The target is a ribosomal subunit interface protein, possibly just one domain of it.

Target sequence: MKISIKSTNYKLEDEVRKYATEKVNSLDKFIIGMDPEVVNAWVELGQTTNHHKQGGVLRAEVQFHLPGKSIRAEATTDNIFHAINEVTDELKRELRKYKTKQVDKKRKQGRNLKEMLVNIFNRD

The site is mostly helical. One stretch of the target presents Y19, E22, K23, S26, K29 and F30, followed by I32 in a loop. Another is highly charged, with E86, D89, K92, R93, R96 and K99. Near the C-terminus, nonpolar L113, M116, L117, V118, I120 and F121 lead into N122 and R123. The binder is a 94-residue minibinder that meets this surface with its strands, loops and a helix.

Starting binder sequence: GPPEMTLRLLSEELFTSTYEARLRDPDTGESLTAVIATDNELNRDGVLSVVVQLRGQVEMAFDIDEDGEVVFRDTDDPALRQALRRLWRMFRAQ

Here is the predicted structure of the unmutated complex.
Amino acid sequence: MKISIKSTNYKLEDEVRKYATEKVNSLDKFIIGMDPEVVNAWVELGQTTNHHKQGGVLRAEVQFHLPGKSIRAEATTDNIFHAINEVTDELKRELRKYKTKQVDKKRKQGRNLKEMLVNIFNRD
Amino acid sequence: GPPEMTLRLLSEELFTSTYEARLRDPDTGESLTAVIATDNELNRDGVLSVVVQLRGQVEMAFDIDEDGEVVFRDTDDPALRQALRRLWRMFRAQ
Repeated sequence: MKISIKSTNYKLEDEVRKYATEKVNSLDKFIIGMDPEVVNAWVELGQTTNHHKQGGVLRAEVQFHLPGKSIRAEATTDNIFHAINEVTDELKRELRKYKTKQVDKKRKQGRNLKEMLVNIFNRD
Repeated sequence: GPPEMTLRLLSEELFTSTYEARLRDPDTGESLTAVIATDNELNRDGVLSVVVQLRGQVEMAFDIDEDGEVVFRDTDDPALRQALRRLWRMFRAQ
């Protein structure tokens, strides 16, 4: 997939950039079977300017553009790594819903492979 | 005899590990190669996500809970559920 990262009101250190990139890339296993060139992820990392909250508030937002669908998640925490984790966990749930719908359309084509797996493990 | 599994690590990234699993029934000689991708750590829901792919065409996902039990969300065929539980048990034993 193609990943673009930007920051807003936040100095984006290399460690955070790498973590976000690798964390978003870990979602690839839920889009296996799609052309990786048609999947785009936009990542925004930032600090809110809410002066009435104690301490800084760090926000992560990720938007996935898939064939026929866009999904988006955001999270705000005191720790940017935790915000990235929360966003990717939410996106994982959404990607599973999207992928399940696509797999159902191809269920007929894959039945023989599933039967082979069953035969190997469930022989009685 | 019981099924055979040979694992080869394909990649180990920070959050995901990917394996080639060669599966064989020694009684019939039937064989199948799978790609298994797993989370390296429990997520906020307390699960590891696992995806099994057959020949790049069929994908099956399941979770592993904190107790090590397989949880299905996307697979409702009982025979397939049982095969995936056995696959995971064998994978873990490696």

All structures and binding outcomes here come from computational prediction, and none has been measured in an experiment. Each new design is made from, and compared with, the best one so far, called the working design.

## Design 1: E30Y

E30Y, in strand 3 of the binder, is predicted to impair binding. The original glutamate only grazes target M116, N119 and I120. With tyrosine, the model cannot place the binder confidently, so there are no reliable new contacts to compare. The ring may be too bulky here, but that is a guess. The starting sequence remains the working design.

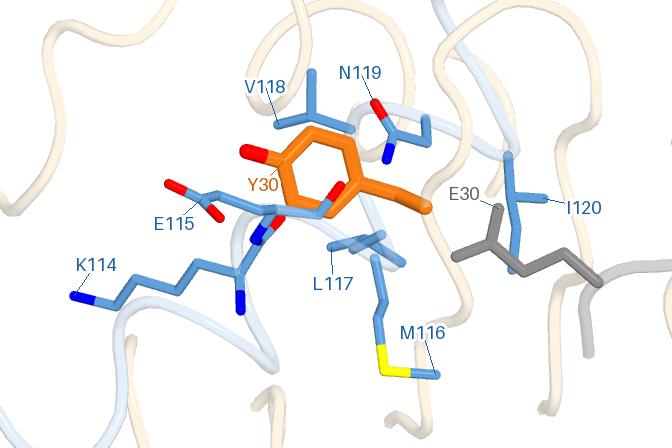
E30Y laid onto the earlier design's pose near target M116, N119 and I120, with the old side chain gray, the new one orange and target residues blue. Here and below, any dashes link polar atoms that lie close in one sampled model; the text goes by what most predictions agree on, which may be fewer bonds.

## Design 2: T16D/A61F

T16D in strand 2 and A61F in strand 5 are together predicted to boost binding greatly. Binder T16 lies against target S26 and hydrogen bonds to K29; aspartate keeps the S26 contact and forms a salt bridge with the lysine. Binder A61 hardly reaches target R96, whereas phenylalanine packs against F30, R96 and K99.

Both replacements make chemical sense: a carboxylate complements lysine, and a ring can rest on another ring and on the hydrocarbon stems of basic side chains. This design alone cannot divide the credit. Both enter the working design.

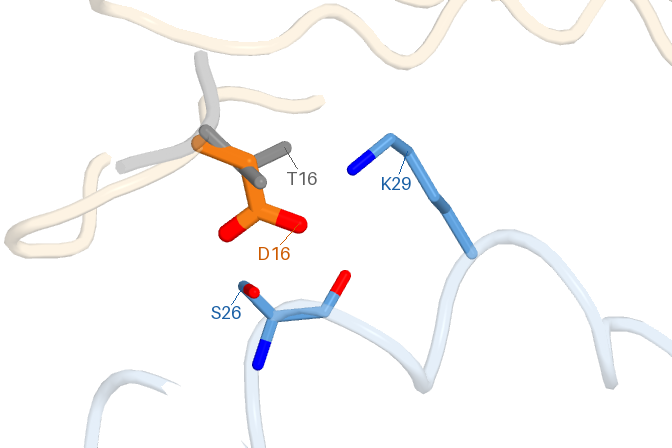
T16D beside target S26 and K29.

## Design 3: L80D/L87F

A large loss of binding is predicted for L80D/L87F, both in the binder's helix. In the working design, L80 rests on target K114 and L87 on target F121. The variant has no dependable pose. Aspartate might seem a partner for K114, but it also brings a charge close to nonpolar L117 and V118, and the larger ring at binder position 87 may crowd its surroundings. Either could be responsible, and neither is kept.

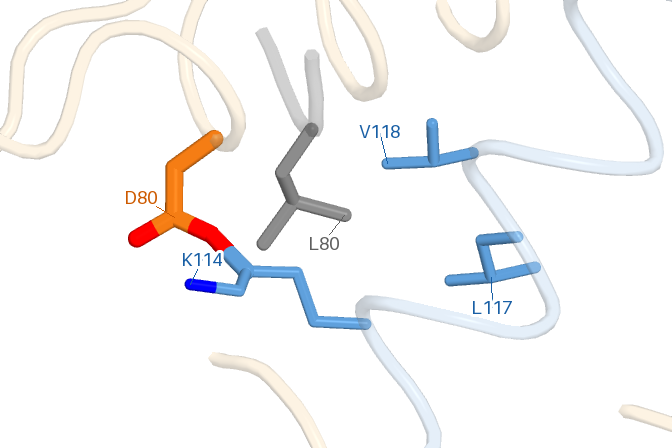
L80D with target K114, L117 and V118.

## Design 4: E13Y/L54E

Combining E13Y in a binder loop with L54E in strand 4 is expected to hurt badly. Binder E13 makes only glancing contact with target N25, while L54 nestles against target L113 and L117. The model finds no convincing arrangement for the new complex. Forcing a carboxylate against leucines is the more obvious suspect, since it would lose water without gaining a polar partner, but the tyrosine is not tested separately. The working design stands.

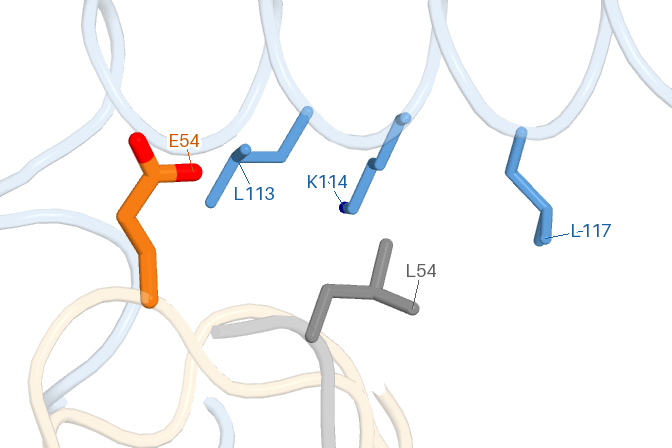
L54E laid onto the earlier design's pose, with target L113, K114 and L117.

## Design 5: L23I/R44S

L23I in strand 2, paired with the loop replacement R44S, is predicted to improve binding. At binder position 23, isoleucine touches target F121 just as leucine does. Binder R44 packs on and forms a salt bridge with target E86, and has a backbone hydrogen bond to D89. Serine gives up E86, retains the backbone bond and adds further hydrogen bonding to D89.

A short polar side chain may secure this loop better than a flexible arginine, although isoleucine's preference for strands could also contribute. Both are carried forward.

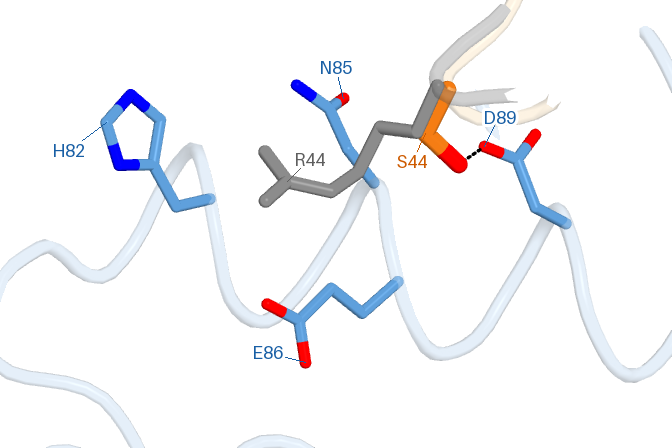
R44S near target E86 and D89.

## Design 6: F15K

The loop replacement F15K is predicted to diminish binding sharply. The binder's phenylalanine spreads across target Y19, E22 and K23, whereas lysine retains only K23 and forms no salt bridge with E22. Farther away, binder L54, Q57 and L80 lose contacts with the target's C-terminal helix. The broad ring seems to anchor this end of the interface in a way that a thin, charged chain cannot. F15 stays.

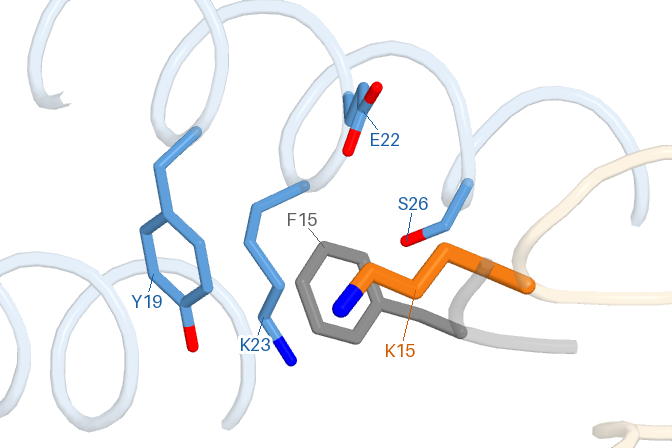
F15K with target Y19, E22, K23 and S26.

## Design 7: R55T/Q57L

Binding is expected to suffer with R55T/Q57L, in a binder loop and the adjoining strand 5. R55 lies along target L113 and M116, but the shorter threonine scarcely reaches L113. At binder position 57, leucine contacts L113 as glutamine already does. The pair thus surrenders packing without an evident gain, suggesting that arginine's long stem is useful against this nonpolar surface. Both replacements are dropped.

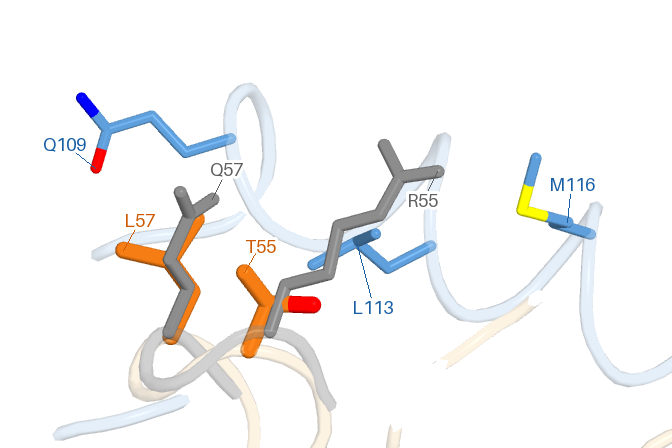
R55T and Q57L near target Q109, L113 and M116.

## Design 8: Q82H

Q82H, in the binder's helix, leaves predicted binding about the same. Glutamine and histidine both sit against target N122. They are polar and similar in reach, which may explain why the exchange matters little. The working design keeps Q82.

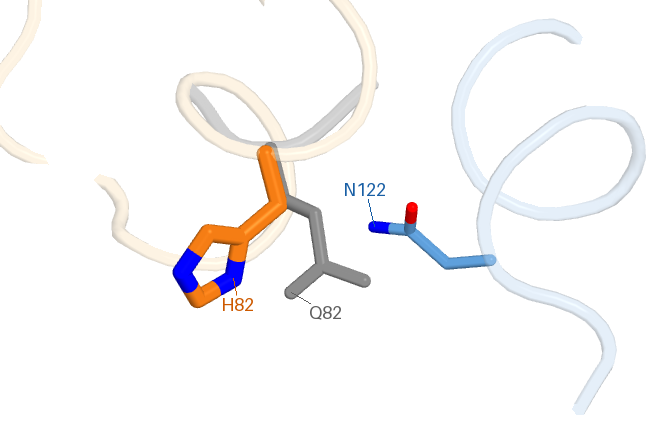
Q82H beside target N122.

## Design 9: E30Q

E30Q, in strand 3, is expected to help. The binder's glutamate now packs on target M116, while glutamine brushes M116 and I120. Elsewhere, binder V58 gains contact with target V103. The light local contacts do not explain much, but removing a charge beside nonpolar residues is a plausible benefit. Since tyrosine is also neutral and fares poorly, size or shape probably matters too. Q30 joins the working design.

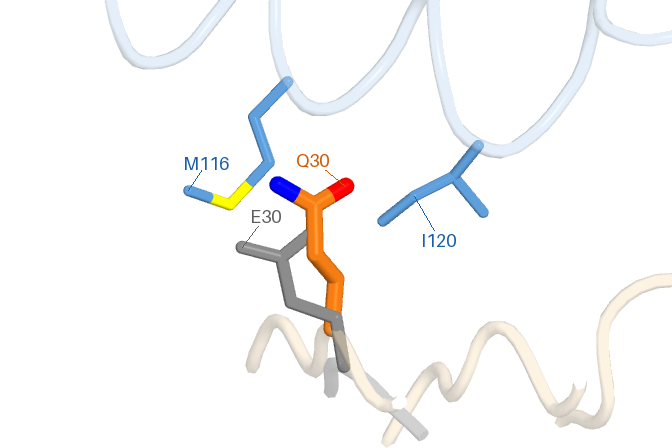
E30Q next to target M116 and I120.

## Design 10: D74I

For D74I, in a binder loop, the prediction is a steep drop in binding. Aspartate forms a salt bridge with target R96. Isoleucine packs against R96 and T100 but cannot answer the arginine's charge. Contacts shift elsewhere too, and binder F61 loses its hold on R96. The salt bridge may both attract the arginine and position it for the ring, roles that nonpolar contact does not fill. D74 is retained.

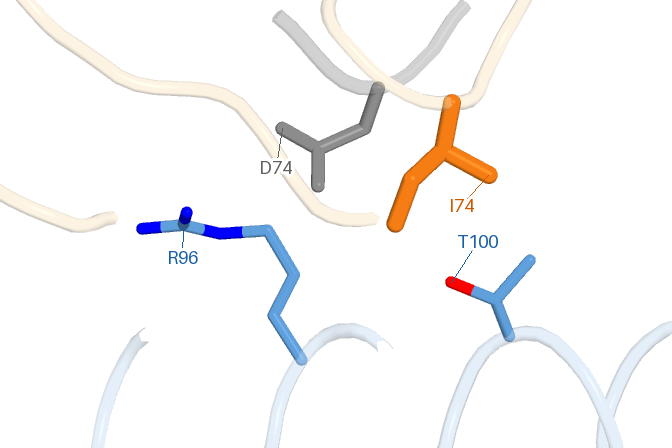
D74I with target R96 and T100.

## Design 11: L14E/L84S

L14E in a loop and L84S in the helix are jointly predicted to impair binding. Binder L14 packs on target E22, so glutamate puts negative charge next to negative charge. Binder L84 just reaches target L117, and serine has no consistent target contact. Repulsion is one reasonable explanation; another is that serine weakens the packing of the binder's own helix. Neither replacement is adopted.

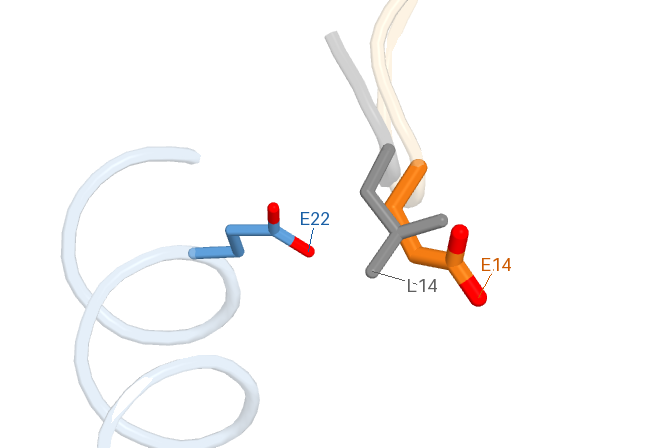
L14E beside target E22.

## Design 12: S49T/L80F

S49T/L80F, in strand 4 and the helix, is expected to hurt. Binder S49 touches target K92 and hydrogen bonds to R96; threonine packs on F30 and K92 but loses that bond. Binder L80 only skims target K114, L117 and V118, while phenylalanine presses on K114 and L117, and binder M60 loses contact with those same residues.

The ring may simply displace a useful neighbor, though the lost hydrogen bond could matter as much. The working design is unchanged.

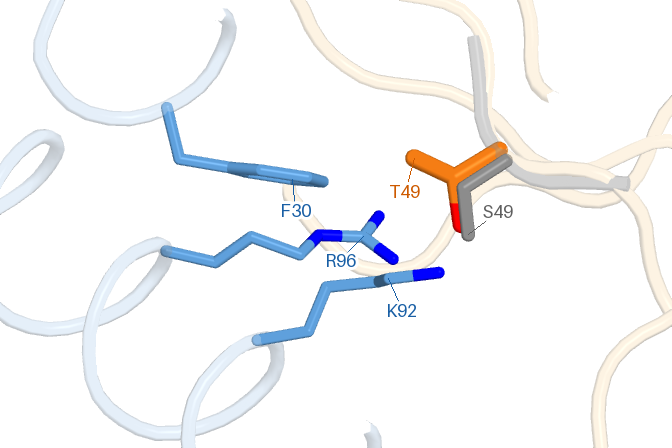
S49T among target F30, K92 and R96.

## Design 13: D16I/D25N

Little change in binding is predicted for D16I/D25N, both in strand 2. At binder position 16, isoleucine preserves packing on target S26 and K29 without the salt bridge to K29. Binder D25 packs on target I120 and pairs with R123, whereas asparagine only grazes N119 and I120. Binder D39 also loses its bridge to K29.

These ion pairs appear dispensable, perhaps because water competes for them, although opposing effects of the replacements could cancel. The working design keeps both aspartates.

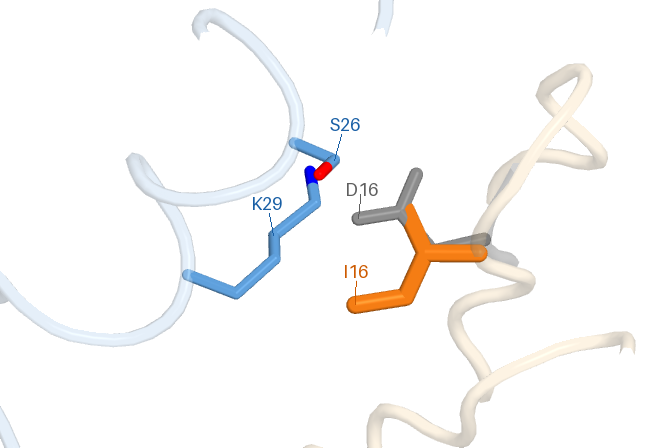
D16I with target S26 and K29.

## Design 14: D39E

Lengthening an acidic side chain in strand 3 with D39E is predicted to boost binding. The binder's aspartate bridges to target K29 and K92. Glutamate keeps only K92 and comes near the like-charged target D89. Elsewhere, binder L80 gains packing on target K114, while binder E13 is no longer close to the like-charged target E22. The local contacts do not account for the gain, which may reflect a small adjustment of the whole interface. E39 is carried forward.

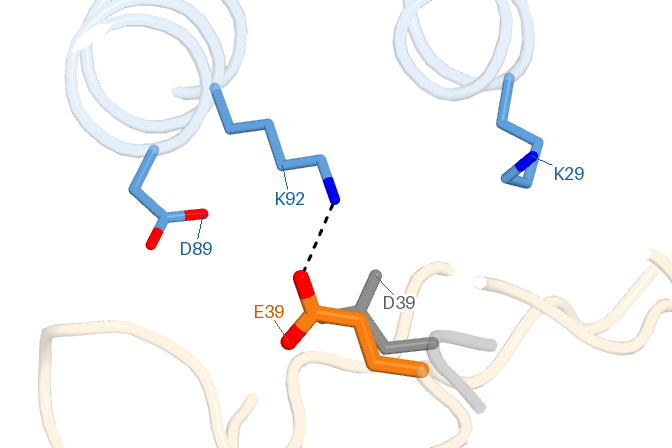
D39E near target K29, D89 and K92.

## Design 15: F61W

F61W, in strand 5, is predicted to diminish binding. The binder's phenylalanine fits against target F30, R96 and K99. Tryptophan keeps F30 and R96 but trades K99 for K92, and other contacts rearrange, with binder L32 leaving target I120 and binder V58 leaving target V103. The larger ring probably shifts the binder into a less suitable fit. F61 remains.

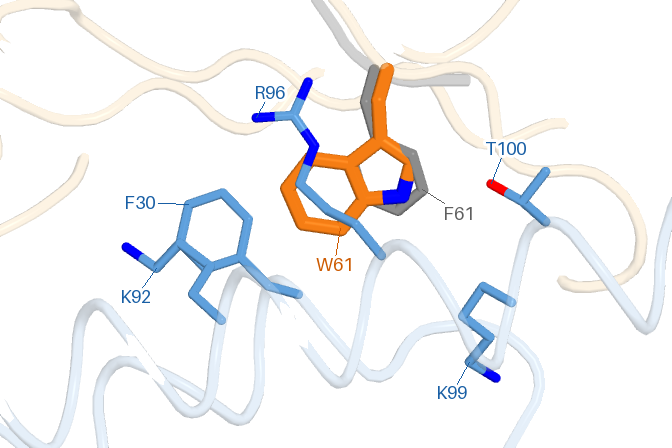
F61W with target F30, K92, R96 and K99.

## Design 16: L32M

With L32M in strand 3, predicted binding is essentially unchanged. Leucine and methionine at this binder position both contact target M116, L117 and I120. The patch seems to accept either medium-sized nonpolar chain, and the working design keeps leucine.

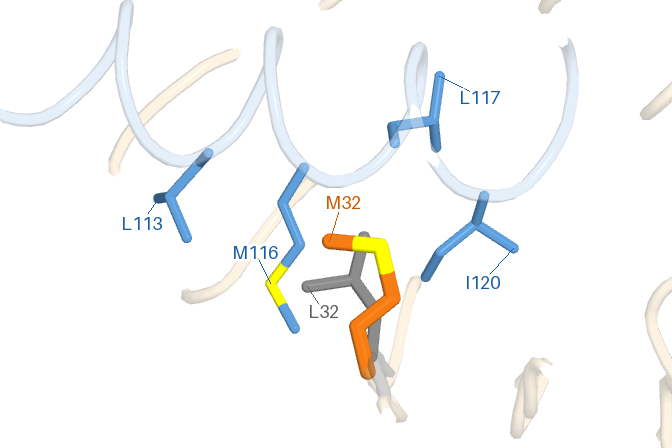
L32M against target M116, L117 and I120.

## Design 17: F61A

F61A, restoring the starting residue in strand 5, is predicted to impair binding severely. The ring's packing on target F30, R96 and K99 gives way to faint contact with I32 and R96. Binder E39 and S49 move against target F30, apparently without compensating. This single replacement isolates the value of phenylalanine and suggests that A61F supplied much of the gain in design 2. Alanine seems too small here and tryptophan too large, so F61 is kept.

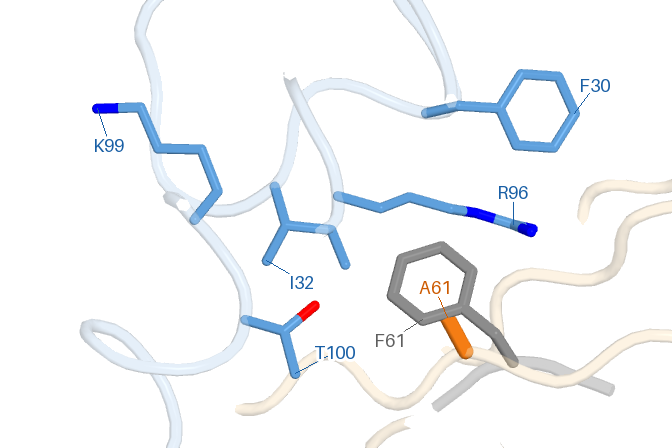
F61A with target F30, I32, R96 and K99.

## The resulting binder

The best overall is design 14, carrying T16D/L23I/E30Q/D39E/R44S/A61F. It is predicted to bind far better than the starting design, and its interface is modelled with confidence.

Final binder sequence: GPPEMTLRLLSEELFDSTYEARIRDPDTGQSLTAVIATENELNSDGVLSVVVQLRGQVEMFFDIDEDGEVVFRDTDDPALRQALRRLWRMFRAQ

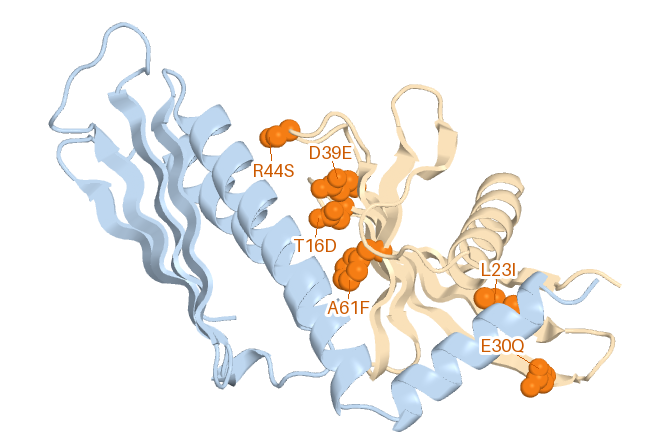
The whole final complex, with the target pale blue, the binder pale orange and side chains that differ from the start as orange spheres.

## What this target wants

The predictions favor phenylalanine at binder position 61, against target F30, R96 and K99, and at position 15, across target Y19, E22 and K23. They also favor an acidic residue at binder position 74 to pair with target R96. These have the clearest support from single replacements. Glutamine at binder position 30 and glutamate at 39 are preferred as well, for less certain reasons.

The target's C-terminal helix appears to suit nonpolar side chains of moderate size, supplied by binder I23, L32, L54, M60, L80 and L87. Evidence from paired replacements tentatively supports binder S44 by target D89, S49 by target R96 and a long side chain at binder position 55. Binder positions 32 and 82 tolerate conservative exchanges, and the salt bridges from 16 and 25 seem optional.

The predictions argue against shrinking or enlarging binder F61, putting lysine in place of F15, or trading the charge of D74 for packing. Less firmly, they discourage acidic side chains against the target's nonpolar helix face or beside its E22, and bulky rings at binder positions 30 and 80.